# Mutating a nanobody against a bacterial secretion activator protein

The target is a bacterial secretion activator protein, or possibly one domain of it. The binding site combines loops rich in glycine and acidic residues with helices bearing aromatic and charged side chains.

Target sequence: MNFEQAIEHVLSSEGGFTMDADDPGNWTGGKKGKGILHGTKFGISAASYPGLNIKNLSRPEAIQIYKRDFWDKYKVDTLPSQIRLHFFDVCVNSGISRAVKILQRSLGVTADGDFGPVTVKNLSKANVWKYARERSDFYINHVKLYPVKQKYLAGWIGRVLDVTENSF

Starting nanobody (VHH, 119 residues): ELQLVESGGGLVQAGGSLTVSCAASGFTLYKYDMGWSRQAPGKERELVAAIYYGGSTEYADTVKGRFTISRDNAKNTLYLQMNSLKPEDTAMYYCAKANIGIDGRFSYWGQGTQVTVSG

The two are predicted to dock like this:
């Protein structure tokens, strides 16, 4: 699994340009009405990139952002090949801390969200099925905390299965 | 390229029926939570119907019993059947696709199709 394979899968789930004023992610300040309404394109949000010209963002430029700020920044190409797509997908959709915690739980180490020496030492225990299980557990527990989100759970688990299928 | 293309809007008399459709390309529609939103002049956009990955549906109180969301997986198309239409249903109707993130927000929209209810 290399970046080119992984980004195609991730971008297949991301839409084009949107400027919905009710979406906090579309505001450079990260909240409705805060900063400037710059929108989201290719999954790249004004809230995460407040100085970026979202409207004129090209697909190649978006791919370079994903490579620079996610794949290369979190050294995804140093992870065992079978968990790279899951890790990258969680980084993009839920953030780096979540991605690391799920990995750590799947390795049987303390899930503190810090990609440190203990996590690195245990990477040889990486298993795509254990990662998928821990990712699913995260969504199930999230619904327990926020029951109104139960309507999304089937879709989240469907994504876990799709990513697992594409990890081989 | 990911696209959502709405069609089927038009002028209809109060009490009438209309079906709008949304052809999806660049992704497999049933793998995502999908919905219909509308925006009337001077009003905020409102979600009127959603169909979730598992098949469950949700409706705004203002349209319950009158509108039905459905999908045709073979045609990769989303539908909204609107019955017993009222002048207050006049709006631009947008097909919506949810992102996969934890927030569950609808993050991608089509260009819309205008529905105008007269009388």
């Amino acid at each position: 699994m290399n970046f080119e394979q992984a980004i195609e899968h991730v971008l297949s789930s991301e839409g084009g340009f949107t400027m919905d004023a009710d979406d906090p992610g579309n505001w450079t300040g990260g909240k409705k009405g805060k900063g400037i309404l710059h929108g989201t394109k290719f999954g790249i949000s004004a809230a995460s990139y407040p100085g970026l010209n979202i409207k004129n963002l090209s697909r190649p430029e978006a791919i370079q952002i994903y490579k620079r700020d996610f794949w290369d920044k979190y050294k995804v190409d140093t992870l065992p090949s079978q968990i790279r797509l899951h890790f990258f997908d969680v980084c993009v959709n839920s953030g780096i801390s979540r991605a690391v915690k799920i990995l750590q739980r799947s390795l049987g180490v303390t899930a503190d969200g810090d990609f440190g020496p203990v996590t690195v030492k245990n990477l040889s225990k990486a298993n795509v099925w254990k990662y998928a299980r821990e990712r699913s557990d995260f969504y199930i527990n999230h619904v327990k905390l926020y029951p109104v989100k139960q309507k999304y759970l089937a879709g989240w688990i469907g994504r876990v299965l799709d990513v697992t299928e594409n990890s081989f | 390229e990911l696209q959502l293309v709405e069609s089927g809007g038009g002028l209809v008399q109060a009490g009438g029926s209309l079906t709008v459709s949304c052809a999806a390309s660049g992704f497999t529609l049933y793998k995502y939570d999908m919905g219909w939103s509308r925006q009337a002049p001077g009003k905020e956009r409102e979600l009127v119907a959603a169909i979730y990955y598992g098949g469950s549906t949700e409706y705004a109180d203002t349209v319950k019993g009158r509108f039905t969301i459905s999908r045709d997986n073979a045609k990769n198309t989303l539908y909204l059947q609107m019955n017993s239409l009222k002048p207050e249903d006049t709006a631009m109707y947008y097909c919506a696709k949810a992102n996969i993130g934890i927030d569950g927000r609808f993050s991608y929209w089509g260009q819309g199709t205008q529905v105008t209810v007269s009388g």

Numbering runs sequentially along each chain, not by an antibody scheme. All structures and mutation effects here come from computer prediction, with nothing measured. Each mutant is compared with the baseline, meaning the best design so far.

## S107R

S107R, in the binder's CDR3, gives a predicted gain and becomes the baseline. Serine only grazes target Thr18, whereas arginine forms a salt bridge with target Asp23 and a backbone hydrogen bond to Thr18. A long, positive side chain plausibly suits this acidic loop. Next door, binder Tyr108 also gains hydrogen bonds to target Glu14 and Gly15.

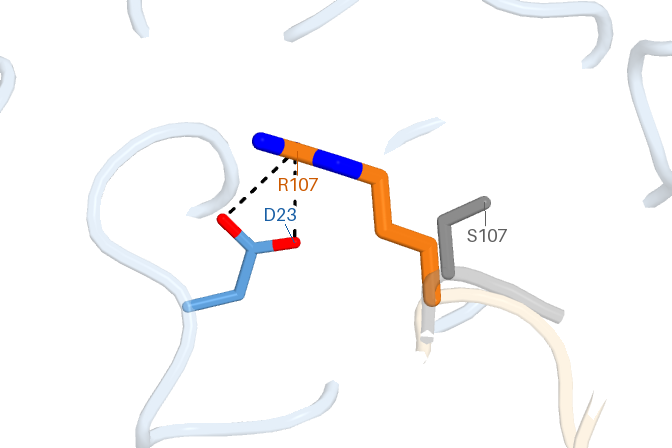
S107R beside target Asp23, with the old side chain gray, the new one orange and the target blue. Dashes in these pictures mark polar contacts in a single prediction; the text counts only contacts that most of the models share.

## R107N

Predicted affinity is lower with R107N. Asparagine keeps neither the salt bridge to target Asp23 nor the backbone bond to Thr18, and binder Tyr108 lets go of target Glu14. Polarity alone seems a poor substitute for reach and charge.

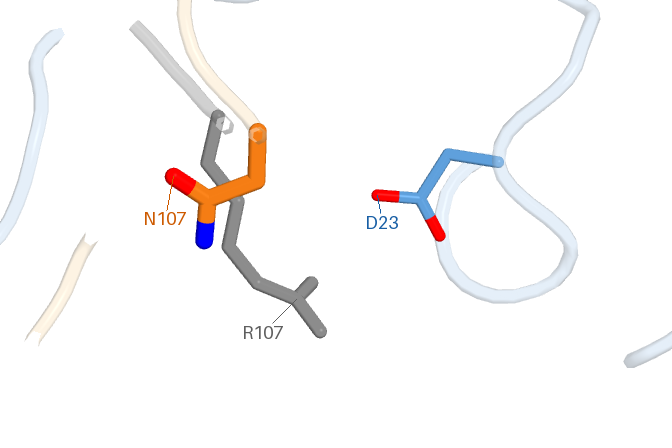
R107N beside target Asp23.

## R107T

R107T is also a predicted loss, so Arg107 stays. Threonine merely brushes target Thr18 and Asp23, while binder Arg105 loses contacts with target Asp22 and Asp23. Like serine and asparagine, it is short and neutral, which supports the same explanation.

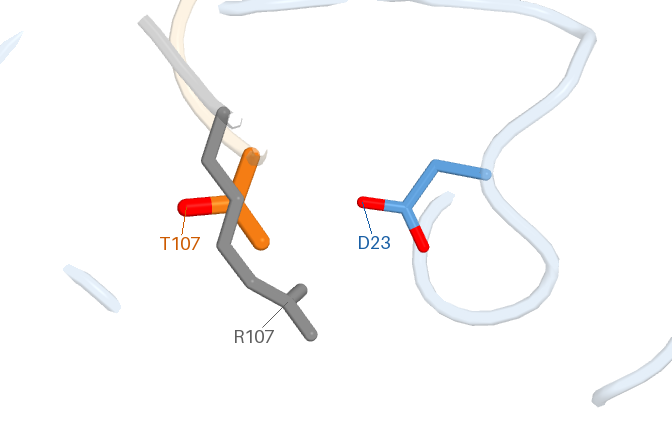
R107T with target Asp23.

## I100F

I100F, in CDR3, is predicted to stabilize the complex and is carried forward. Isoleucine rests against target Arg159, and phenylalanine extends that contact to Gly155 and Trp156. The broad ring probably covers this helical surface better.

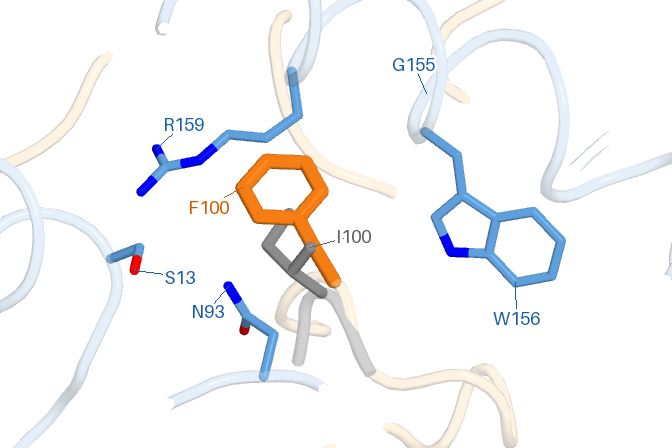
I100F among target Ser13, Asn93, Gly155, Trp156 and Arg159.

## I102P

I102P lowers predicted affinity. This CDR3 isoleucine nestles among target Phe138, Tyr139, His142 and Trp156, with a backbone hydrogen bond to Lys149. Proline keeps that bond and adds one to His142, but no longer packs against Tyr139 or Trp156. The extra bonding apparently cannot repay the lost nonpolar contact.

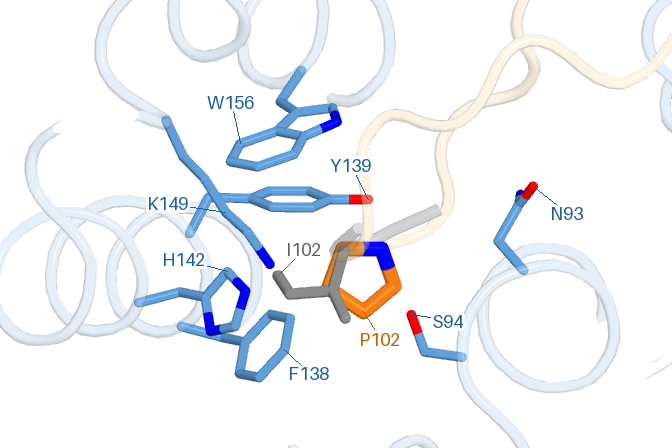
I102P with nearby target residues, including Phe138, Tyr139, His142, Lys149 and Trp156.

## I102S

I102S produces a large predicted loss. Serine makes no lasting contact with the target, giving up both the aromatic cluster and the bond to Lys149. The order of isoleucine, then proline, then serine suggests that filling this pocket with hydrocarbon is what counts.

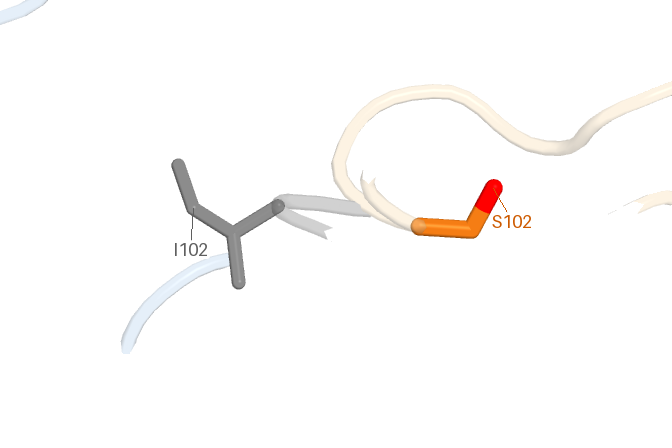
I102S, with the old binder overlaid on the new pose and no target residue near enough to draw.

## N99L

Predicted affinity falls sharply with N99L, also in CDR3. Both side chains only skim target Ser13 and Glu14, so the contacts do not explain the drop. Asparagine may help shape the binder's loop, but that is conjecture.

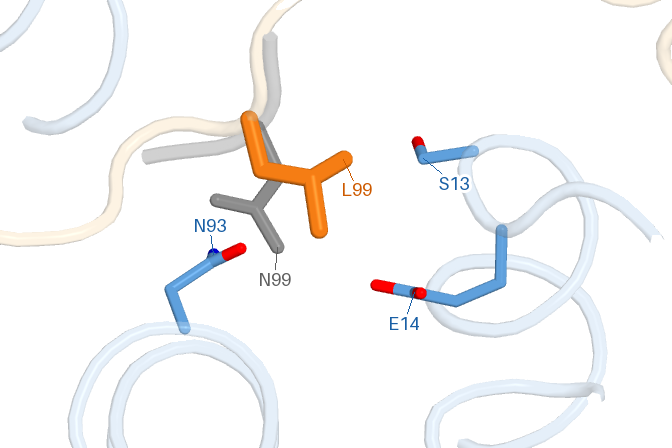
N99L near target Ser13, Glu14 and Asn93.

## Y108S

Y108S leaves predicted affinity about the same, and the baseline keeps tyrosine. At the end of CDR3, Tyr108 lies against target Glu14 and Gly15 and hydrogen bonds to both, while serine hardly reaches Gly15. Those interactions look useful but seem to bring little net benefit.

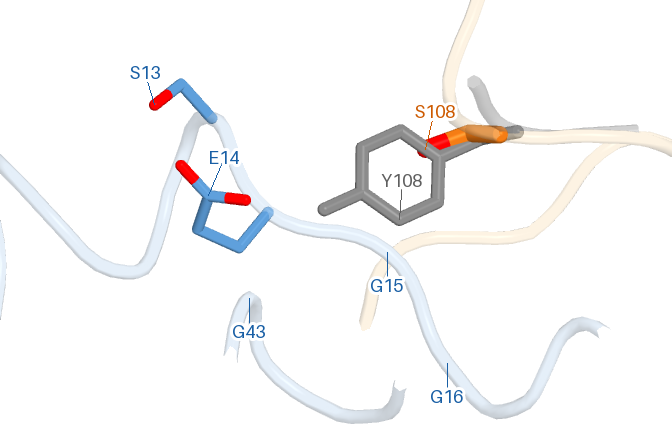
Y108S beside target Ser13 through Gly16 and Gly43.

## Y32I

Y32I, in CDR1, is predicted to destabilize the complex. Tyrosine leans on target Ser13, and isoleucine finds no consistent partner. Binder Phe100 also loses its packing against target Gly155 and Trp156, so the tyrosine may help position CDR3.

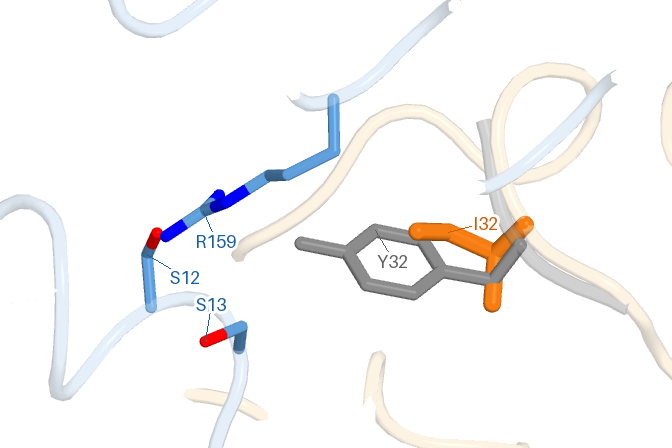
Y32I near target Ser12, Ser13 and Arg159.

## K31H

K31H, also in CDR1, brings a predicted loss. Lysine forms a salt bridge with Asp162 on a target helix, which histidine scarcely contacts. Being shorter and mostly uncharged at neutral pH, histidine is probably a poorer partner for the carboxylate.

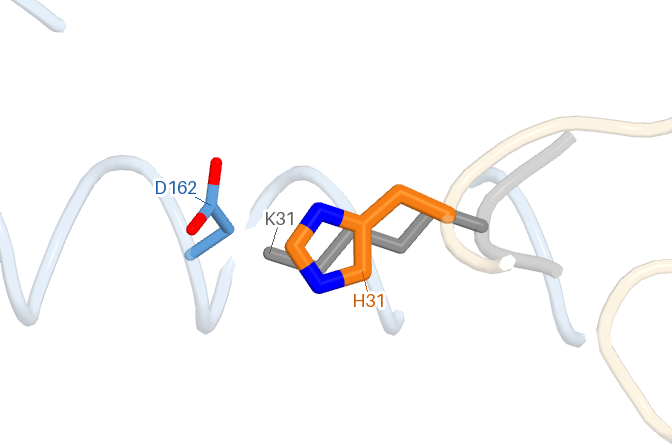
K31H beside target Asp162.

## F100Y

F100Y makes no appreciable difference to predicted affinity, so Phe100 remains. Tyrosine still covers target Gly155 and Arg159, and trades Trp156 for Ser13. Either aromatic ring appears to serve, with no evident benefit from the hydroxyl.

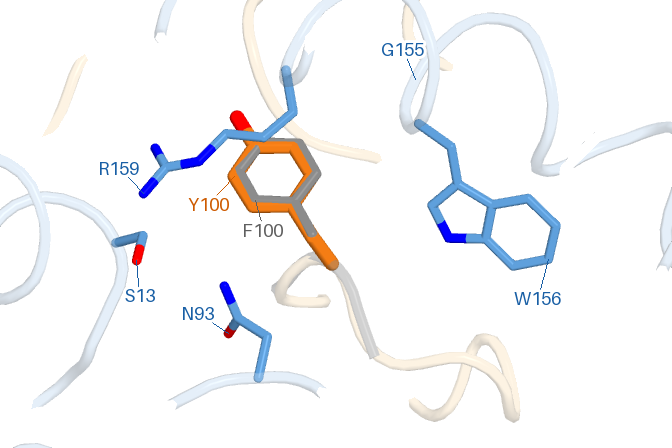
F100Y among target Ser13, Asn93, Gly155, Trp156 and Arg159.

## Y108F

Y108F is predicted to be roughly neutral and is not kept. Phenylalanine sits against target Gly15 and Gly16, without tyrosine's hydrogen bonds to Glu14 and Gly15. As with serine, those bonds look dispensable.

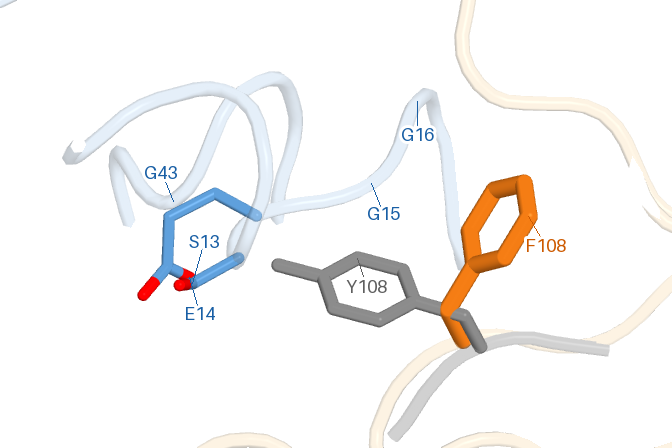
Y108F beside target Ser13 through Gly16 and Gly43.

## Y108P

With Y108P, predicted affinity is much lower. Proline exchanges the contacts at target Glu14 and Gly15 for a backbone hydrogen bond to Thr18. Since serine is tolerated, losing the aromatic ring is unlikely to be the cause. More likely, proline's restricted backbone or missing amide hydrogen disturbs the base of CDR3.

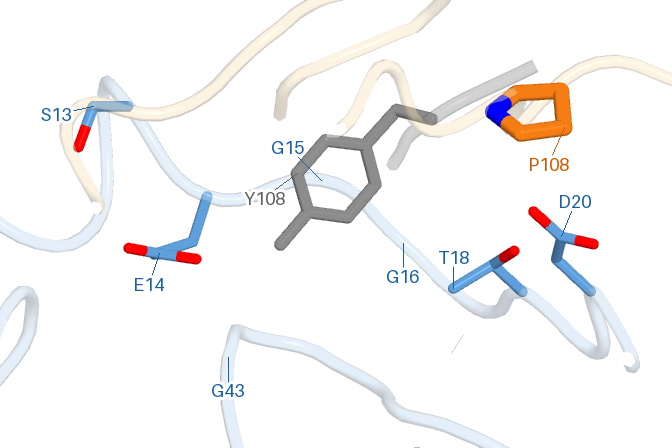
Y108P with nearby target residues, including Glu14, Gly15, Thr18 and Asp20.

## D103W

D103W, in CDR3, comes out as a predicted loss. Neither residue does more than graze target Lys149 and Tyr152. However, neighboring binder Ile102 loses its packing against target Tyr139 and Trp156. The bulky indole may unseat that side chain, at a cost that new hydrogen bonds elsewhere do not cover.

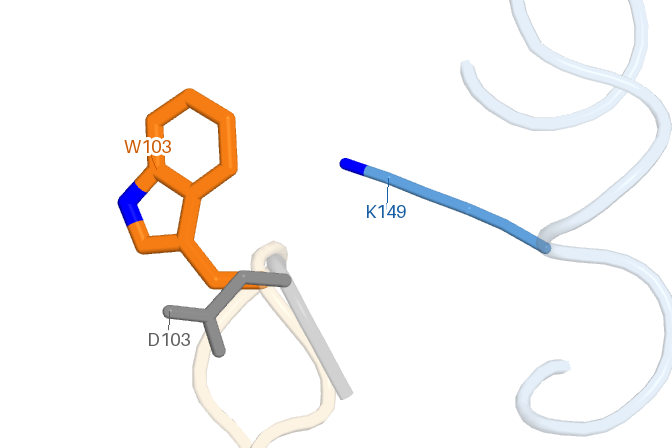
D103W near target Lys149.

## G101R

G101R raises predicted affinity and joins the baseline. This CDR3 glycine offers only a backbone hydrogen bond to target Trp156. Arginine replaces it with a salt bridge to target Glu14 and hydrogen bonds to Asn93 and the backbone of Gly43. Its guanidinium group seems well matched to these acceptors, enough to outweigh binder Phe100 slipping off target Gly155 and Trp156. Binder Asn99 also gains a hydrogen bond to target Glu14, and binder Arg105 a salt bridge to target Asp23.

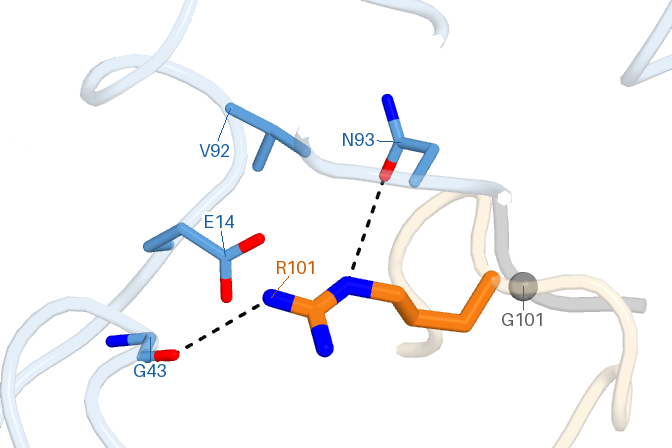
G101R among target Glu14, Gly43, Val92 and Asn93.

## N99Y

N99Y is predicted to destabilize the complex, so Asn99 stays. Tyrosine packs against target Glu14 and Gly15 and bonds to the Gly15 backbone, but gives up asparagine's hydrogen bond to Glu14. Binder Arg101 loses its bond to target Gly43, and binder Tyr108 its hold on Glu14. Together with the leucine result, this suggests that larger, less polar residues fit poorly here.

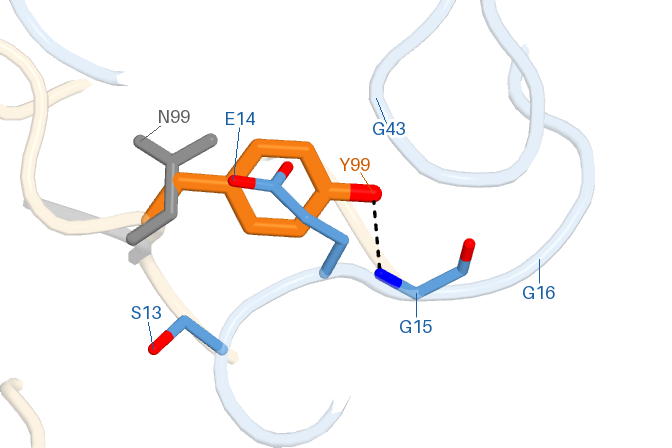
N99Y beside target Ser13 through Gly16 and Gly43.

## S107R+I100F+G101R

The best design of the series carries S107R+I100F+G101R, all in CDR3. Its predicted affinity is much higher than that of the starting nanobody, and its interface is modelled with confidence.

Final sequence: ELQLVESGGGLVQAGGSLTVSCAASGFTLYKYDMGWSRQAPGKERELVAAIYYGGSTEYADTVKGRFTISRDNAKNTLYLQMNSLKPEDTAMYYCAKANFRIDGRFRYWGQGTQVTVSG

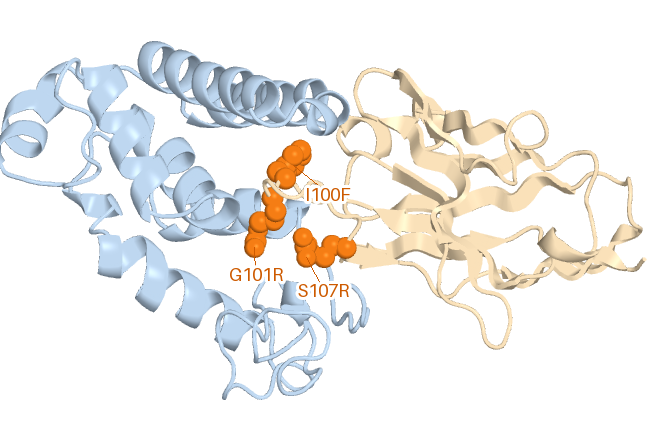
The whole final complex, with the target pale blue, the binder pale orange and the side chains that differ from the start as orange spheres.

## What this target wants from a binder

The predictions favor long, positive side chains opposite the target's acids: binder Arg101 at Glu14, Arg107 at Asp23 and Lys31 at Asp162. Against the target's helices they favor nonpolar packing, with binder Ile102 in the aromatic pocket and phenylalanine or tyrosine at position 100 beside target Arg159. Binder Tyr32 and Asn99 are preferred over the replacements tried, perhaps because they support CDR3.

Binder position 108 is more forgiving, accepting tyrosine, phenylalanine or serine, at least before Arg101 is added. The predictions argue against proline at 102 or 108, a small polar residue at 102, short neutral residues at 107, and bulky hydrophobic ones at 99 or 103.